Designing an antibody against a Klebsiella transposase

The target is a Klebsiella transposase, or possibly one domain of it. The binding site lies mostly on strands, with a few loop residues.

Target sequence: MKHNDFKRLVMQEMANGAVRFKVVCIDKEISLCWTNAQGFLCNSILYTVKRSRMSQCERRRLQMYRLWLKNEIP

The binder is an antibody Fv, with heavy and light chains each numbered sequentially.

Starting design: VH: EVQLQQSGAELVRAGSSVKMSCKASGYSFRRYLMNWVKQRPGQGLEWIGYIFPAWGTTKYNEKFKGKTTLTVDKSSSTAYMQLRSLTSEDSAVYFCARTLNPTRSNAFAYWGQGTTLTVSS VL: DIQMTQTTSSLSASLGDRVTISCRASQDIKKYLNWYQQKPDGTVSLLIYYADKLHSGVPSRFSGSGSGTDYSLTISNLEQEDIATYFCQQTNQVQLTFGGGTKLEIK

In silico complex, binder last:
Amino acid sequence: MKHNDFKRLVMQEMANGAVRFKVVCIDKEISLCWTNAQGFLCNSILYTVKRSRMSQCERRRLQMYRLWLKNEIP
Amino acid sequence: EVQLQQSGAELVRAGSSVKMSCKASGYSFRRYLMNWVKQRPGQGLEWIGYIFPAWGTTKYNEKFKGKTTLTVDKSSSTAYMQLRSLTSEDSAVYFCARTLNPTRSNAFAYWGQGTTLTVSS
Amino acid sequence: DIQMTQTTSSLSASLGDRVTISCRASQDIKKYLNWYQQKPDGTVSLLIYYADKLHSGVPSRFSGSGSGTDYSLTISNLEQEDIATYFCQQTNQVQLTFGGGTKLEIK
């Protein structure tokens, strides 16, 4: 998922009443998770880690998603 | 191909407990909510609750709190439902059902074949 | 809790007919309404989600409509395989509820 698509998804879900946005790792899939206005736990894949350990590039990408959420979502 | 294979029929005595299973295949088990649904003979459908397999997080219908425990075994891609203190009111067919997608998860797109529970006195 | 009412519990129709099954919510559910089919063998499948969206693989003779509190499932050109019980479900709020079902029989 490109960074602009990630931002658009968060903003759209937030406008619809979603809460508790969080970037987590599910297996090798770095994912955005949230609770929608209806009370369902939802998730979307941001990217997949290629190896058993994250590369430096992959770690920076994760930090970028988490930092943007921290700055834009109280 | 998404498949949900449920365990076989159960005949149990009142007062006991039962644990039934739902084995998932053909998709990322951890990413989709697994729902459970009760159907008594000649009656409609009741939502029991869901579990998010990645975290084990559950949400229950208030009516089923204290009666039902939902768990998963992530290594075998299997969801479990335990019913305790069984009465004749618990005699029903029980379904597991997966949501349509993890982003807009509100429809139950895939259903298991159902497990029939009969509770005798 | 949101109550879902299917007033007609049983309905009989002929092959080729057009039938409409109704579902009413006790409050606005904002089109968060699904339709399911349960065949006589107990098999349950999704037909319609978000009031009017046809699930993949479902025949186009099935359609959904409605908004607010009033929703409908329409089956055009009834076929023998449409013998089933039809349930609506609201997903506007967790504490999910189903309608009581409408059993469709073909003469």

Nothing here is measured in a lab: every structure and outcome is computed. Each trial mutates the current lead, initially the starting design, and is compared with it.

What happens with heavy Y to G at position 50 and heavy S to R at position 105? Prediction: the design binds far worse. Heavy Y50, in CDR-H2, rests against target F40 and hydrogen bonds to the target G39 backbone, while heavy S105, in CDR-H3, has no stable contact. The mutant cannot be placed reliably. Losing the ring is a plausible cause, but the arginine may contribute.

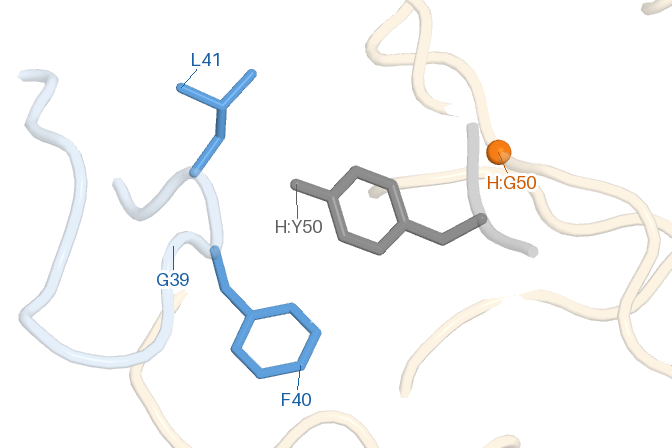
Heavy Y to G at position 50 near target G39, F40 and L41, with the old side chain gray, the new orange and the target blue. In every panel, a dashed line is a polar contact in that particular model; a bond that most other predictions lack is treated as absent in the text.

How does heavy F to I at position 52 fare? Prediction: it impairs binding. Both CDR-H2 side chains contact target L41, and heavy W55 gains contact with target I26. The contacts show no loss, though a flat ring may fit here better than a branched chain.

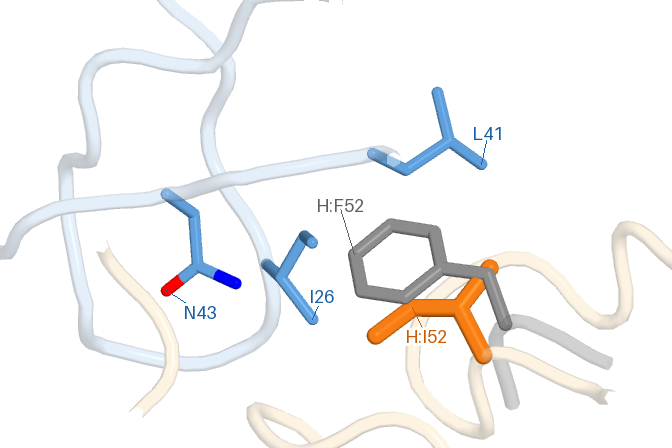
Heavy F to I at position 52, with target I26, L41 and N43.

What about heavy N to V at position 106, in CDR-H3? Prediction: binding is about the same. Either residue lies against target F40, and heavy R31 adds contact with target I26. The asparagine's polar amide seems dispensable.

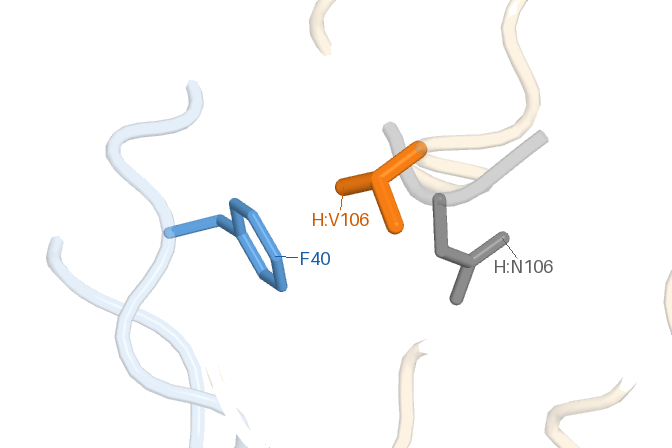
Heavy N to V at position 106, beside target F40.

What follows from heavy R to K at position 30 and heavy Y to K at position 50? Prediction: the design ranks far worse. Heavy R30, in CDR-H1, contacts target I26 and forms a salt bridge with target D27. The mutant has no dependable placement. Lysine keeps the charge at 30 but removes the ring at 50, making the latter the likelier culprit.

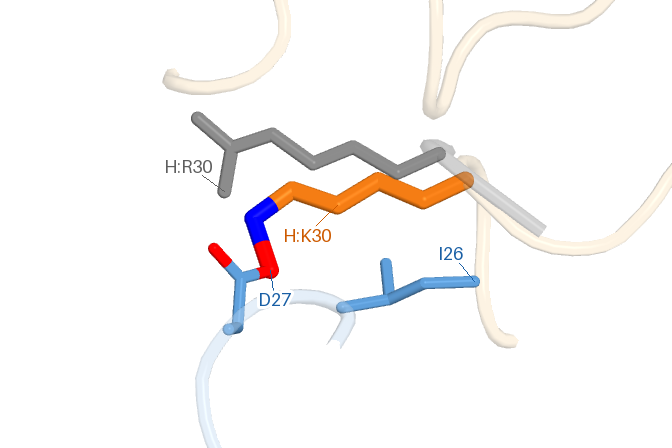
Heavy R to K at position 30, with target I26 and D27.

What do heavy W to Y at position 55 and light N to V at position 92 do? Prediction: the ranking is essentially unchanged. Heavy W55, in CDR-H2, covers target V24, C33 and L41, whereas tyrosine keeps only V24. Light position 92, in CDR-L3, grazes target Q38 either way, and light Y32 gains a hydrogen bond to Q38. The tryptophan's broad coverage may be unnecessary.

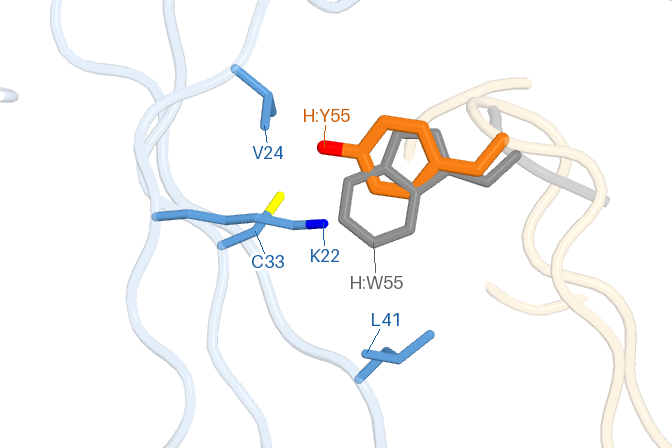
Heavy W to Y at position 55, with target K22, V24, C33 and L41.

How do heavy R to L at position 30 and heavy T to E at position 99 compare? Prediction: the design binds better and becomes the current lead. Leucine gives up the salt bridge to target D27 but stays against target I26, a suitable nonpolar partner. Heavy position 99, in CDR-H3, has no consistent contact before or after. The salt bridge appears expendable, but neither mutation can be credited alone.

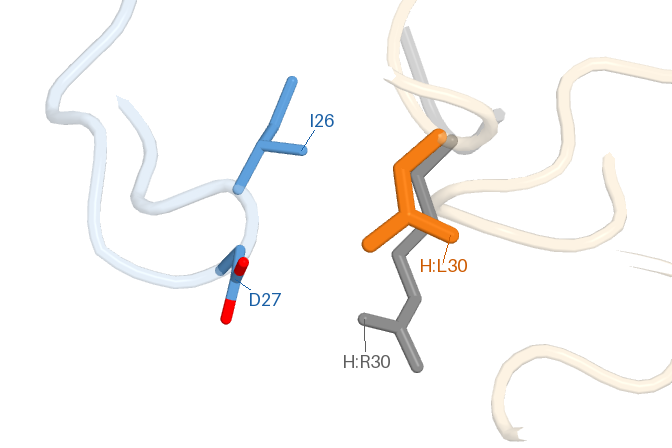
Heavy R to L at position 30, with target I26 and D27.

What comes of heavy S to G at position 105 and light V to L at position 94? Prediction: the pair stabilizes the complex and is carried forward. Heavy S105 by now rests on target F40; glycine only brushes F40 and C42. In CDR-L3, leucine retains valine's contact with target G39 but loses target F40 and a backbone hydrogen bond to target Q38. Heavy Y50 gains a hydrogen bond to the target L41 backbone, so the loops may settle more favorably.

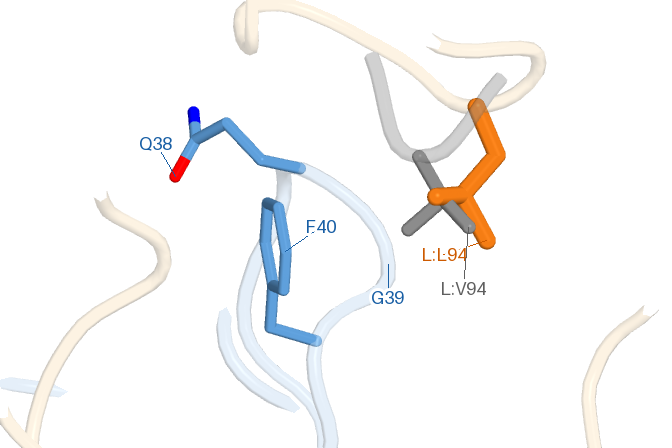
Light V to L at position 94, with target Q38, G39 and F40.

And heavy W to L at position 55? Prediction: it improves binding and joins the current lead. Tryptophan lies against target K22, V24, C33 and L41, while leucine hardly reaches V24. However, heavy Y50 now packs against target L41, and heavy F52 against target C33. Removing bulk may let these neighboring rings sit closer.

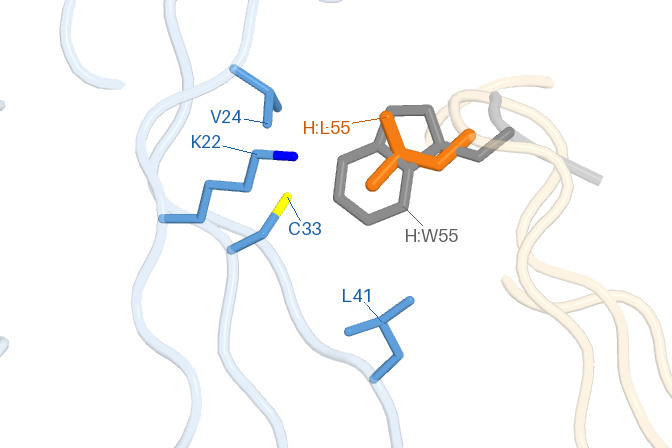
Heavy W to L at position 55, with target K22, V24, C33 and L41.

What is the effect of heavy L to N at position 33 and heavy G to D at position 56? Prediction: the design ranks about level, so the current lead stays. In CDR-H1, position 33 trades packing on target F40 for a hydrogen bond to the target L41 backbone, and heavy E99 picks up contact with F40. These changes may cancel. Heavy position 56, in CDR-H2, makes no lasting contact in either form.

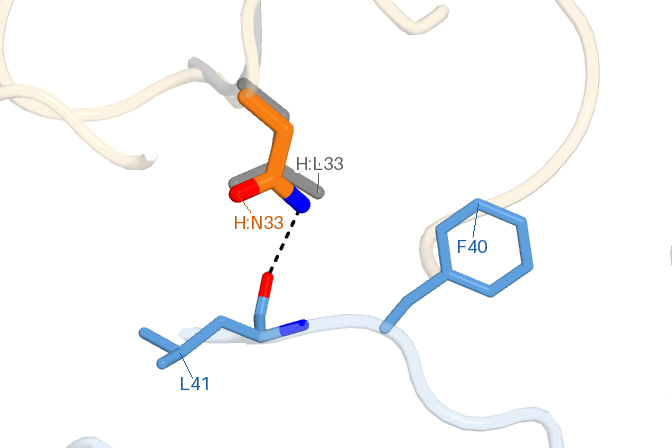
Heavy L to N at position 33, with target F40 and L41.

How about heavy N to Y at position 106 and light L to N at position 94? Prediction: this is a poorer binder. Heavy N106 now only skims target F40, and tyrosine finds no regular partner. Light N94 exchanges packing on target G39 for a backbone hydrogen bond with target Q38. Heavy T103 engages target W34 and N43, but heavy R104 loses its backbone hydrogen bond to target N36. A shifted CDR-H3 or lost nonpolar contact could be responsible.

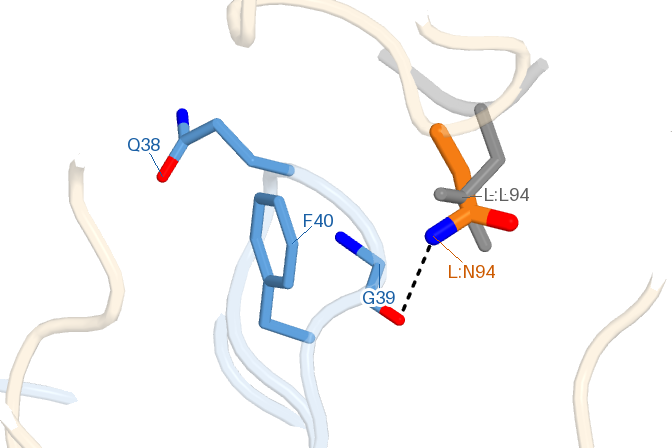
Light L to N at position 94, with target Q38, G39 and F40.

What results from heavy F to Y at position 52 and heavy L to I at position 55? Prediction: the design ranks worse. Tyrosine keeps phenylalanine's contacts with target C33, L41 and N43 and adds a hydrogen bond to N43. Position 55 shifts its faint contact from target V24 to L41. The contacts leave the decline unexplained; burying a hydroxyl or moving the side-chain branch might be costly.

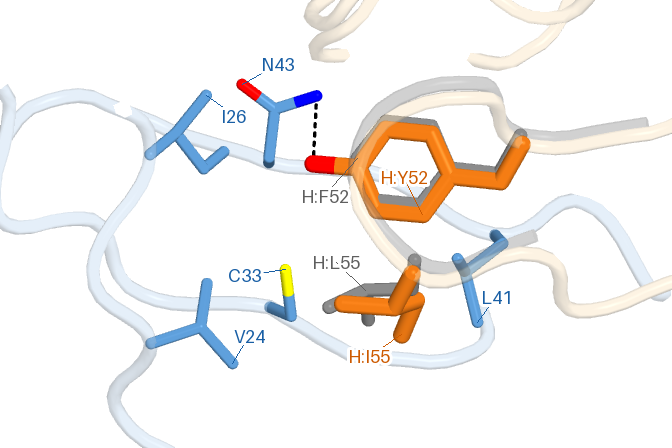
Heavy F to Y at position 52 and L to I at position 55, with target V24, I26, C33, L41 and N43.

Where do heavy R to D at position 104 and light L to A at position 96 leave the design? Prediction: binding changes little. Heavy position 104, in CDR-H3, keeps its hydrogen bond to target N36 despite the charge reversal, as suits a bond made by its backbone. Light position 96, in CDR-L3, loses target F40, but light L94 may compensate by contacting F40 and bonding to the target Q38 backbone.

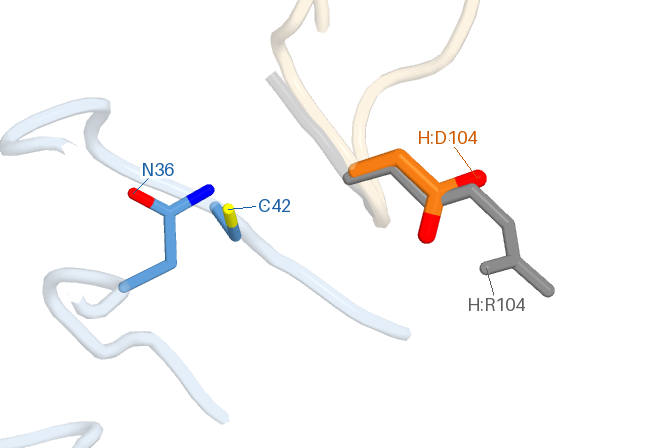
Heavy R to D at position 104, with target N36 and C42.

What does heavy L to N at position 33 do alone? Prediction: binding stays about the same. Again, a hydrogen bond to the target L41 backbone replaces packing on target F40, which heavy E99 takes up. This suggests the earlier aspartate at heavy position 56 had little effect.

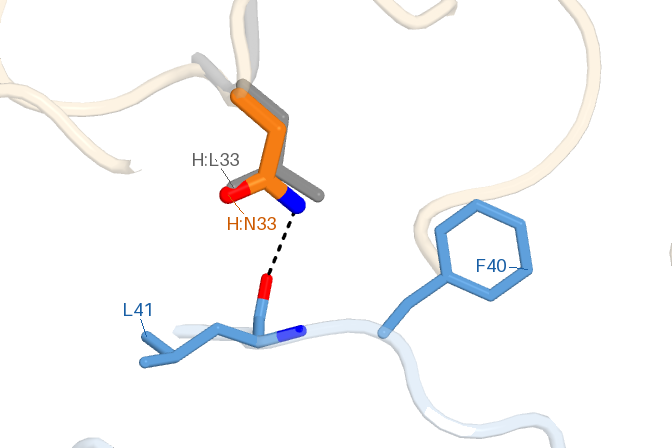
Heavy L to N at position 33 alone, with target F40 and L41.

What happens with heavy Y to R at position 50? Prediction: it greatly destabilizes the complex. Arginine keeps the hydrogen bond to the target G39 backbone but loses the one to target L41 and the packing on F40 and L41. Heavy T57 also leaves L41. A flexible, charged chain apparently cannot replace a ring on this nonpolar patch, consistent with the glycine and lysine trials.

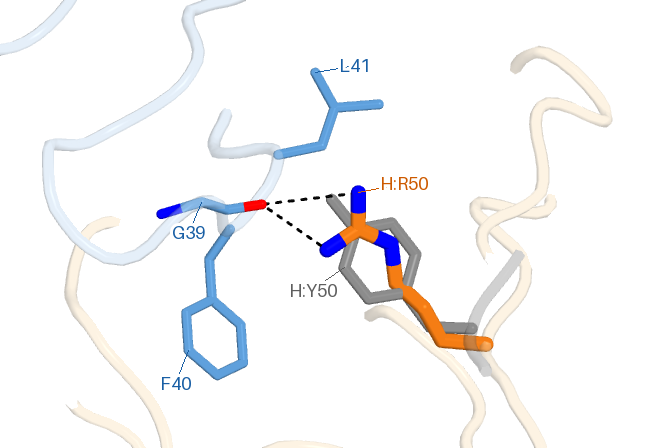
Heavy Y to R at position 50, with target G39, F40 and L41.

How do heavy T to V at position 57 and heavy G to R at position 105 fare? Prediction: they impair binding. Position 57, in CDR-H2, contacts target L41 either way. Heavy G105 lightly touches target N36, F40 and C42, whereas arginine holds no contact. Heavy T103 gains target W34, but heavy Y50 stops packing on target L41 and heavy R104 loses its bond to target N36. Arginine may displace the loop, though the valine cannot be ruled out.

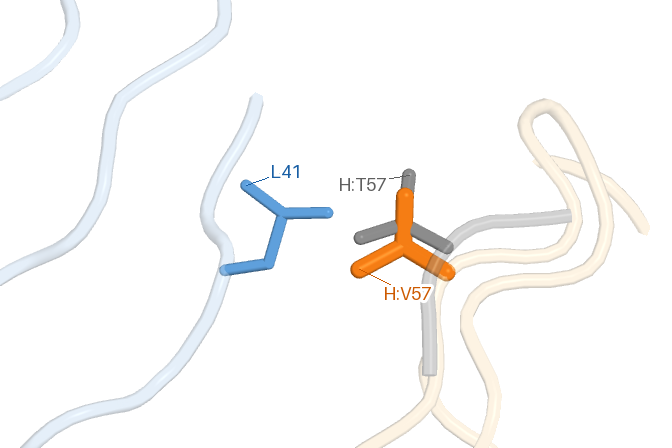
Heavy T to V at position 57, beside target L41.

The best design ranks far better than the start and has a confidently predicted interface. It carries heavy R to L at position 30, T to E at position 99, S to G at position 105 and W to L at position 55, plus light V to L at position 94.

Final design: VH: EVQLQQSGAELVRAGSSVKMSCKASGYSFLRYLMNWVKQRPGQGLEWIGYIFPALGTTKYNEKFKGKTTLTVDKSSSTAYMQLRSLTSEDSAVYFCARELNPTRGNAFAYWGQGTTLTVSS VL: DIQMTQTTSSLSASLGDRVTISCRASQDIKKYLNWYQQKPDGTVSLLIYYADKLHSGVPSRFSGSGSGTDYSLTISNLEQEDIATYFCQQTNQLQLTFGGGTKLEIK

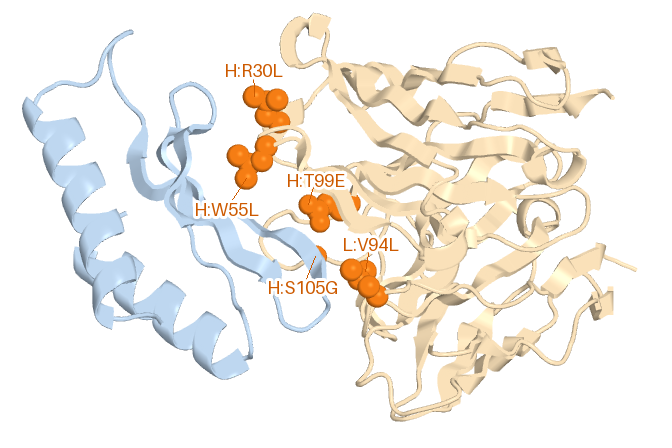
The final complex, with the target pale blue, the binder pale orange and side chains that differ from the start as orange spheres.

The predictions favor nonpolar packing around target F40 and L41, bordered by hydrogen bonds. Keep tyrosine at heavy 50, which supplies both, and phenylalanine at heavy 52. Leucine beats tryptophan at heavy 55. With less certainty, since they arrive in pairs, the predictions favor leucine at heavy 30 and light 94, glutamate at heavy 99 and glycine at heavy 105.

Heavy R31 pairs its charge with target E29 and hydrogen bonds to target S31 and N43, while the backbones of heavy P102 and R104 hold target N43 and N36. Heavy 31 and 102 remain untested, and heavy 33 and 104 appear tolerant. Avoid replacing heavy Y50 or F52, be wary of bulk at heavy 105, and do not assume that an extra hydrogen bond improves predicted binding.